# Substitutions in a nanobody against an IS200-like transposase domain

The target is a transposase IS200-like domain-containing protein from the DPANN group.

Target sequence: METKYKHYRNSVGNGLRNVQITTKCRYRMMRKERIATYCKVSIEEACKKHKIEIVILKVLPEHSHLMVDIPRTMSDSKLMQILKGLSAFILFRLCPNLRKRYPKGHFWSDGYFCEGVGVNDFEKVYNYIEKQEEHHGLA

Starting nanobody, numbered sequentially along the chain: QWQLVESGGGLVQAGGSLRLSCTASGFTVSDYFMGWYRQTAGNEREWVAFILRRGLTAYADSVKGRFTISRDNAKNTVYLQMNSLKPEDTAVYYCAAKPSRSTTYSWGQGTPVTVSS

All structures and effects on binding described here are computed rather than measured.

1. R54Y is expected to reduce affinity sharply relative to the starting nanobody. In CDR2, Arg54 hydrogen-bonds to the backbone of target Lys51 and lies against Asp69, Ile70 and Pro71. The tyrosine mutant has no reliable modelled pose, perhaps because its large, rigid ring fits poorly there. The start remains the working design.

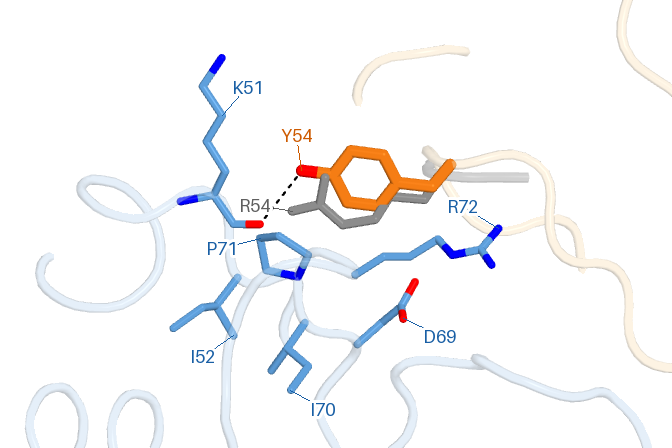
R54Y near target Lys51, Asp69 and Pro71, with the old side chain gray, the new one orange and target residues blue. Dashes in these pictures mark polar contacts in a single prediction; the discussion ignores those that don't recur across predictions.

2. A58L is expected to enhance affinity. Ala58 in CDR2 reaches only target Phe122, whereas leucine also meets Leu16 and Val119, probably burying more of this hydrophobic patch. Leu58 joins the working design.

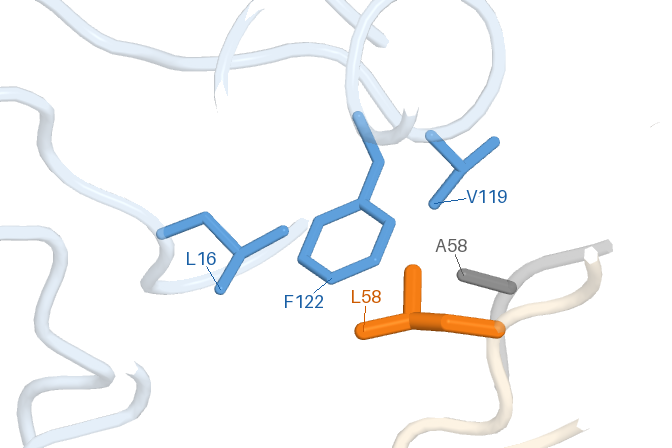
A58L beside target Leu16, Val119 and Phe122.

3. With F50M, the expectation is reduced affinity. The CDR2 phenylalanine rests against target Phe122 and Tyr126, one helical turn apart, and flexible methionine holds neither, suggesting that this aromatic surface prefers a ring. Binder Phe33 gains contacts, but Leu52 and Arg53 lose some of theirs along the target's Glu53 strand. Phe50 stays.

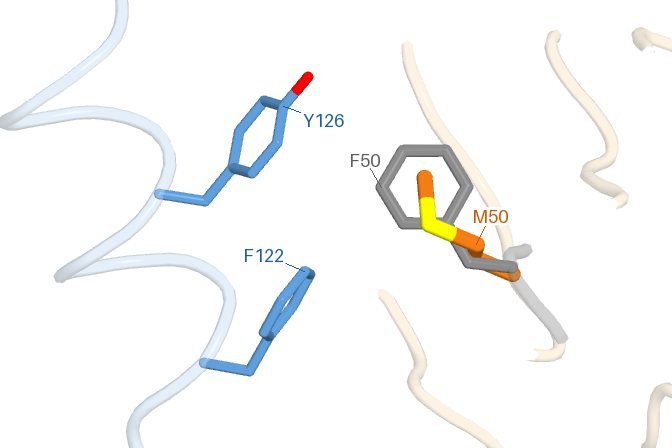
F50M beside target Phe122 and Tyr126.

4. R53Y/R54K is expected to reduce affinity greatly. Binder Tyr53 preserves the backbone hydrogen bond and packing with target Glu53. In the working design, Arg54 forms a salt bridge with target Asp69 and bonds to the Ile70 backbone, while lysine only grazes them, so charge alone seems unable to preserve those contacts. Binder Arg101 also loses its salt bridge to target Glu45. The two substitutions' effects cannot be separated, and neither is kept.

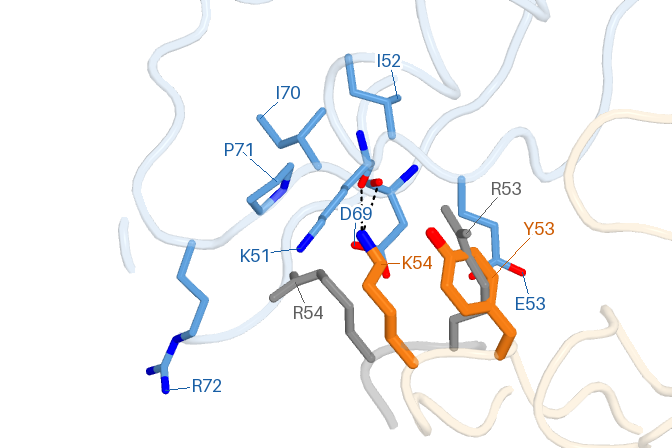
R53Y/R54K near target Glu53, Asp69 and Ile70.

5. For L52W/L58F, a large reduction in affinity is expected. Binder Leu52 sits against target Glu53, Val55 and Asp69, and Leu58 covers the hydrophobic patch. No dependable complex emerges with the aromatic pair, either of which may be too bulky. Both leucines remain.

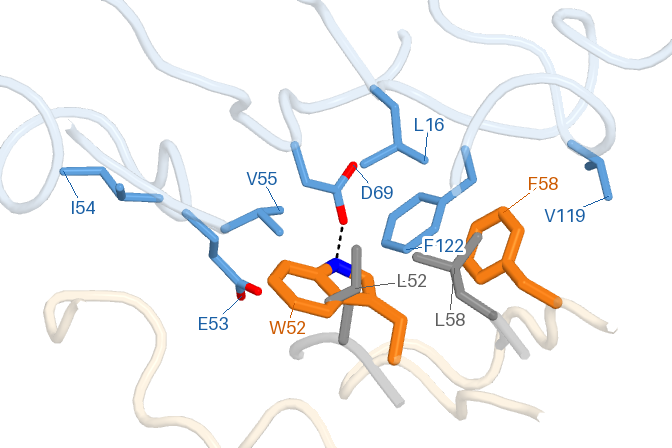
L52W/L58F with target Leu16, Glu53, Val55 and Phe122.

6. R54M is expected to reduce affinity. Methionine still lies along target Asp69, Ile70 and Pro71, but cannot supply arginine's salt bridge or hydrogen bond. Losing these with nothing in return probably explains the cost, and the working design is unchanged.

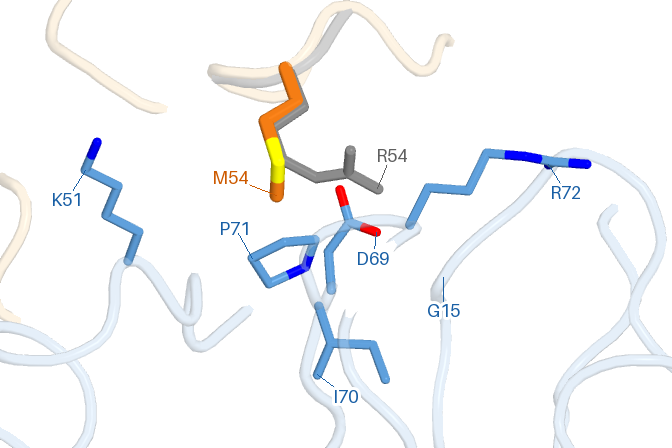
R54M beside target Asp69, Ile70 and Pro71.

7. Reduced affinity is expected from L58K. Lysine keeps contact with target Phe122 but lets go of Leu16 and Val119. Its charged tip is presumably a poor match for this nonpolar patch, and leucine is retained.

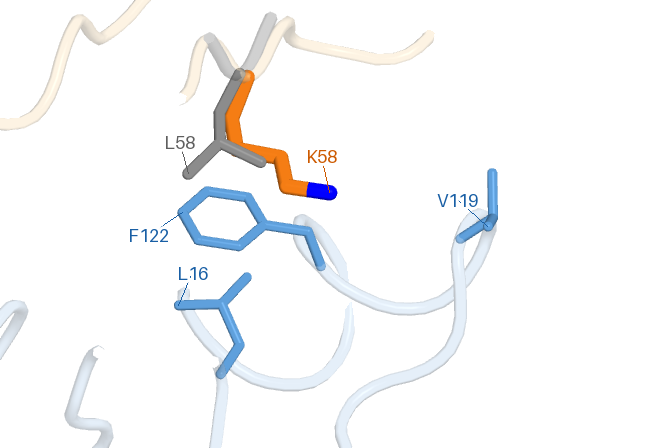
L58K beside target Leu16, Val119 and Phe122.

8. L58N is expected to reduce affinity substantially, and the mutant cannot be placed reliably on the target. Asparagine is close to leucine in size but polar, which suggests that target Leu16, Val119 and Phe122 need a hydrophobic partner as well as one that fits. Leu58 stays.

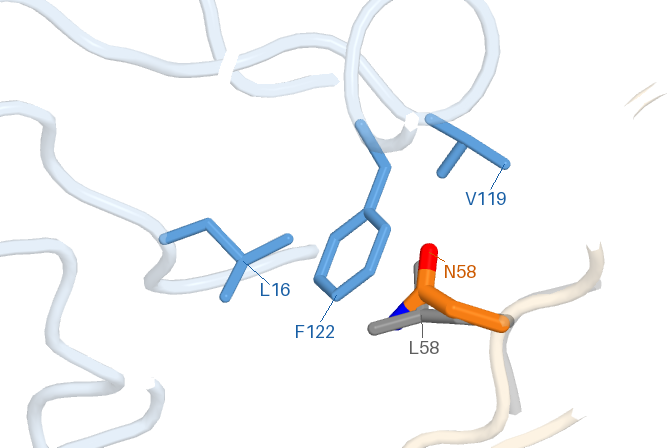
L58N beside target Leu16, Val119 and Phe122.

9. The pair L58Y/K98F is expected to reduce affinity markedly. It replaces the leucine on the hydrophobic patch and a CDR3 lysine that hydrogen-bonds to the backbone of target Val55. Tyrosine may crowd the patch, and a phenylalanine side chain cannot donate that bond, but without a trustworthy pose the cause remains open. Neither is adopted.

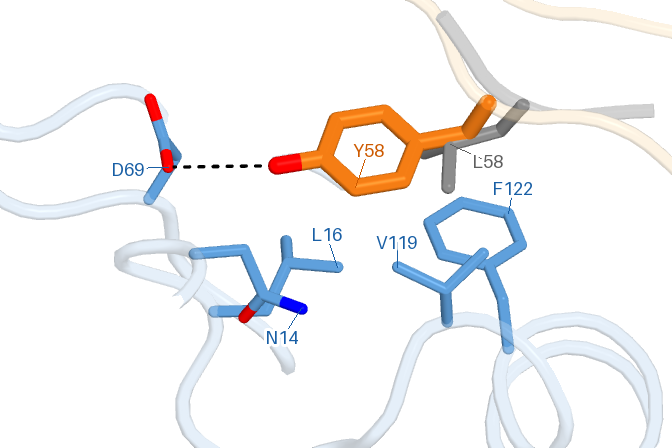
L58Y near target Leu16, Val119 and Phe122.

10. L52P brings a steep expected reduction in affinity. The binder's leucine contacts target Glu53, Val55 and Asp69, whereas the mutant has no convincing pose and is set aside. Proline offers less reach and constrains the backbone, so it may distort CDR2.

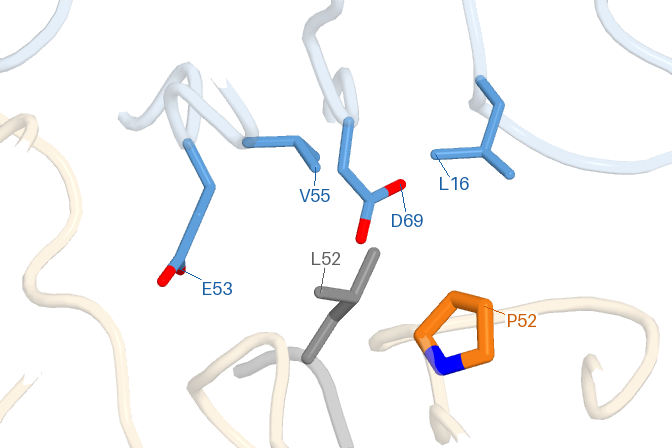
L52P near target Glu53, Val55 and Asp69.

11. R54H/R101S is expected to enhance affinity. Arg101 in CDR3 has a salt bridge to target Glu45, but also sits near the like-charged Lys48. Serine instead nestles against target Cys47 and Lys48 and hydrogen-bonds to the backbones of Lys48 and Ile52. Its neighbor, binder Ser100, gains a backbone-to-backbone bond with target Ile54, and both Ser100 and Phe33 now touch target Glu53. Meanwhile, binder His54 only brushes the target, giving up the Asp69 salt bridge, and binder Leu52 and Arg53 lose some packing. A closer fit of CDR3 plausibly outweighs these CDR2 losses, although neither substitution is tested alone. Both enter the working design.

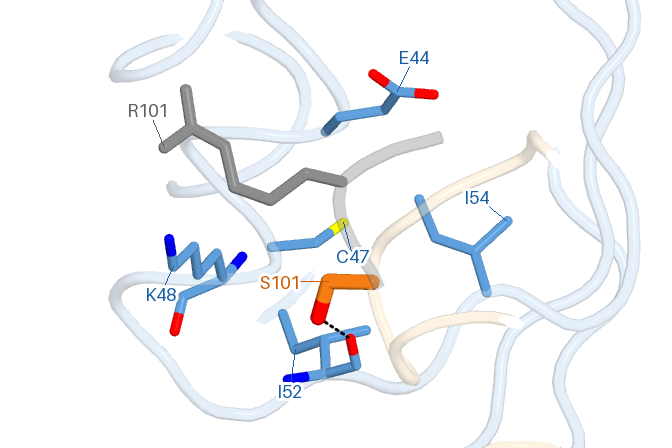
R101S near target Cys47, Lys48 and Ile52, with the old binder superimposed on the new pose.

12. With F33D/F50I, affinity is expected to be greatly reduced. Phe33 in CDR1 covers target Glu53 and Val55, while binder Phe50 meets target Phe122 and Tyr126. Aspartate could repel the glutamate and isoleucine lacks an aromatic face, but no reliable pose is available to confirm either idea. Both rings are kept.

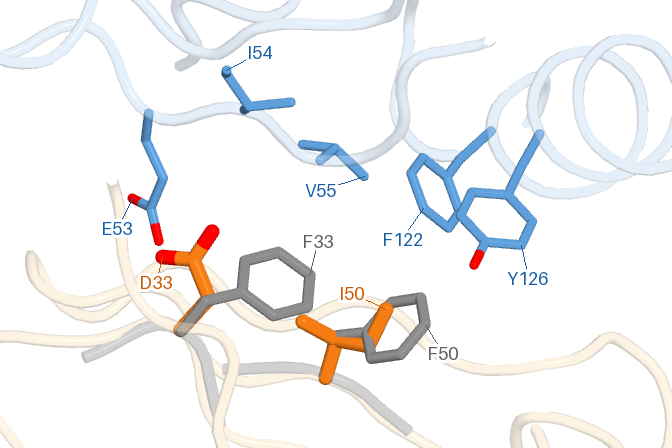
F33D/F50I laid onto the earlier design's pose, with target Glu53, Val55, Phe122 and Tyr126.

13. S101I/T103Q is expected to reduce affinity. Thr103 in CDR3 hydrogen-bonds to target Glu44 through both backbone and side chain and touches Leu57, whereas glutamine makes no lasting contact. Binder Ile101 leaves serine's partners for target Glu44, Ile54 and Leu57, suggesting that the loop shifts to accommodate the larger residues. Despite some gains elsewhere, binder Lys98 loses its bond to the target Ile54 backbone, and Leu58 loses target Leu16. The pair is dropped.

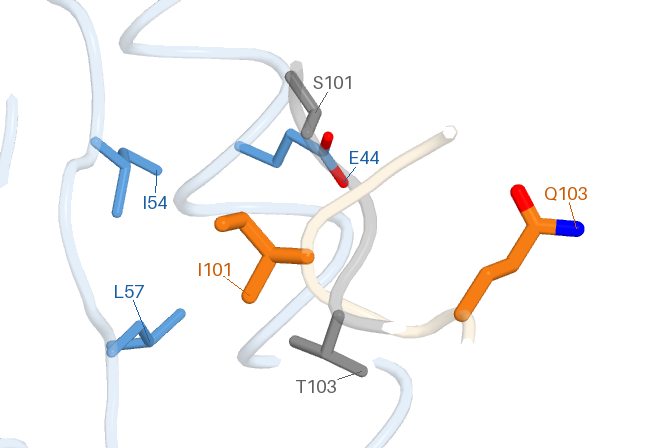
S101I/T103Q near target Glu44, Ile54 and Leu57, with the old binder superimposed on the new pose.

14. For F33T/T103S, the expected reduction in affinity is large. Binder Thr33 hydrogen-bonds to target Glu53 but lacks the ring's packing. Ser103 fails to hold target Glu44 despite retaining a hydroxyl, and binder Lys98 and Ser100 lose their bonds to target Ile54. Either the missing ring or the missing threonine methyl could unsettle CDR3, and neither substitution is carried forward.

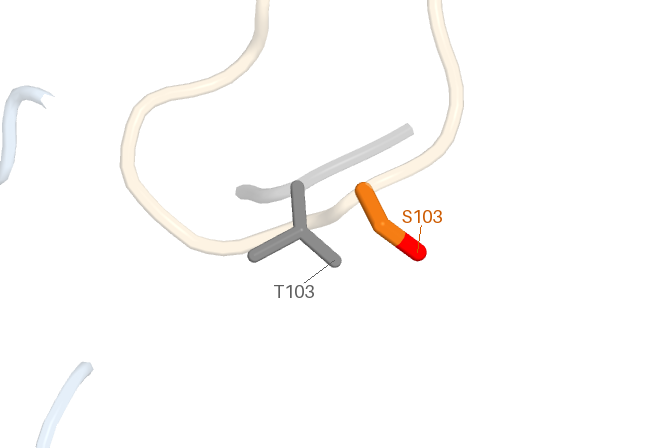
T103S, with the old binder superimposed on the new pose and no target residue close enough to draw.

15. F33G is expected to reduce affinity strongly. Glycine scarcely reaches target Glu53 and loses Val55. Binder Leu52 and Lys98 pick up contacts with that valine, but Ser100 and Ser101 lose part of their hold on the target. This single substitution suggests that the ring both covers the target strand and helps position CDR3. Phe33 remains.

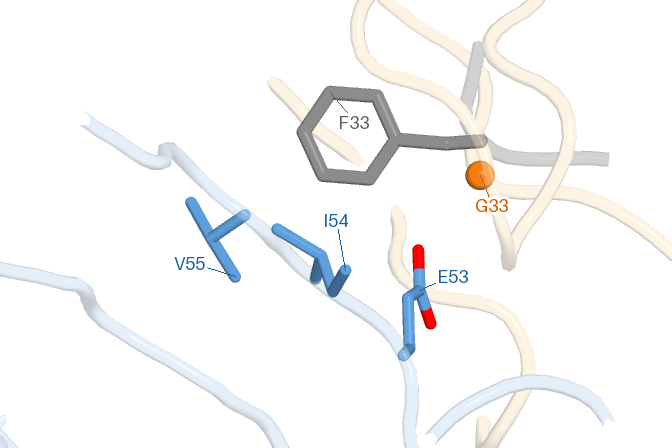
F33G beside target Glu53, Ile54 and Val55.

16. Together, L58K/T103I are expected to reduce affinity severely, and they yield no credible pose. Binder Lys58 is already unfavorable alone in an earlier background, and isoleucine removes the hydroxyl that bonds to target Glu44, possibly adding to the cost. The working design stands.

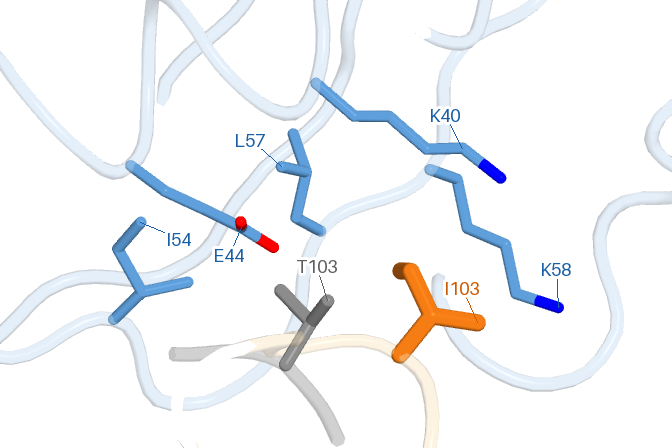
T103I near target Lys40, Glu44 and Leu57.

17. P99E is expected to leave affinity about the same. Pro99 in CDR3 has no persistent target contact, and glutamate only skims target Lys48, apparently too loosely for the opposite charges to help. Proline is retained.

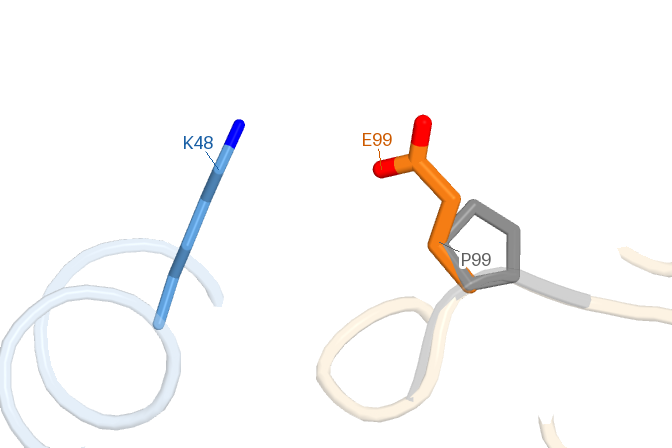
P99E near target Lys48.

18. F33K/R53D is expected to reduce affinity considerably. Lysine removes the binder's ring from target Glu53 and Val55. Aspartate cannot reproduce binder Arg53's hydrogen bond to the target Lys51 backbone, and may repel target Glu53. The mutant gives no dependable pose to distinguish these possibilities and is not kept.

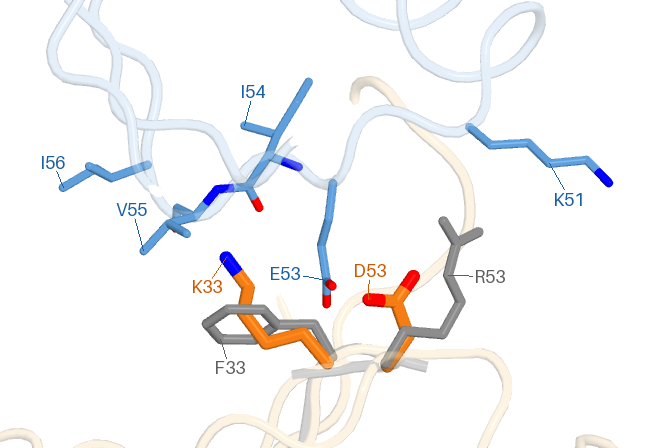
F33K/R53D laid onto the earlier design's pose, with target Lys51, Glu53 and Val55.

The best design overall is mutant 11, carrying A58L/R54H/R101S. Together these substitutions are expected to enhance affinity greatly over the start, with moderate confidence in the modelled interface.

Final sequence: QWQLVESGGGLVQAGGSLRLSCTASGFTVSDYFMGWYRQTAGNEREWVAFILRHGLTLYADSVKGRFTISRDNAKNTVYLQMNSLKPEDTAVYYCAAKPSSSTTYSWGQGTPVTVSS

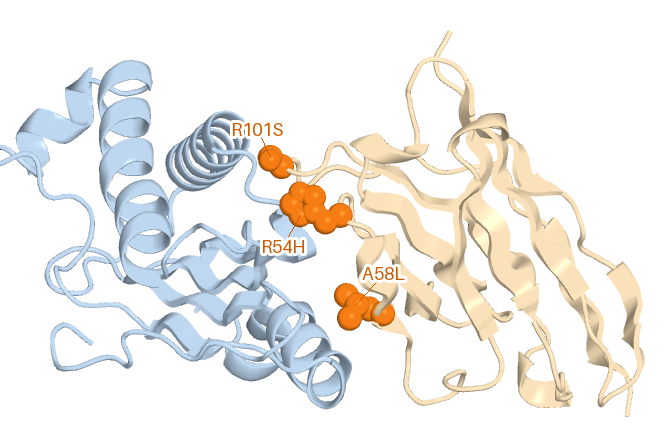
The final complex, with the target pale blue, the binder pale orange and side chains that differ from the start shown as orange spheres.

Against this target, the predictions favor well-fitted hydrophobic cover for Leu16, Val119, Phe122 and Tyr126. The binder supplies it with leucine at 58 and phenylalanine at 50, alongside Leu56 and framework Trp47. At 58, leucine outperforms smaller, polar and charged residues, while aromatics appear only in unfavorable pairs. Over the target strand from Glu53 to Val55, the preferred binder residues are Phe33 and Leu52, with Arg53 adding hydrogen bonds.

In CDR3, the predictions favor small polar residues: Ser100 and Ser101 join Lys98 in bonding to the target backbone, and Thr103 engages target Glu44. The salt bridge from binder position 54 appears useful, but dispensable when histidine there accompanies Ser101. The changes to avoid are removing the rings at binder positions 33 and 50, or placing proline at 52, tyrosine at 54, polar groups at 58, or larger residues at 101 and 103 together.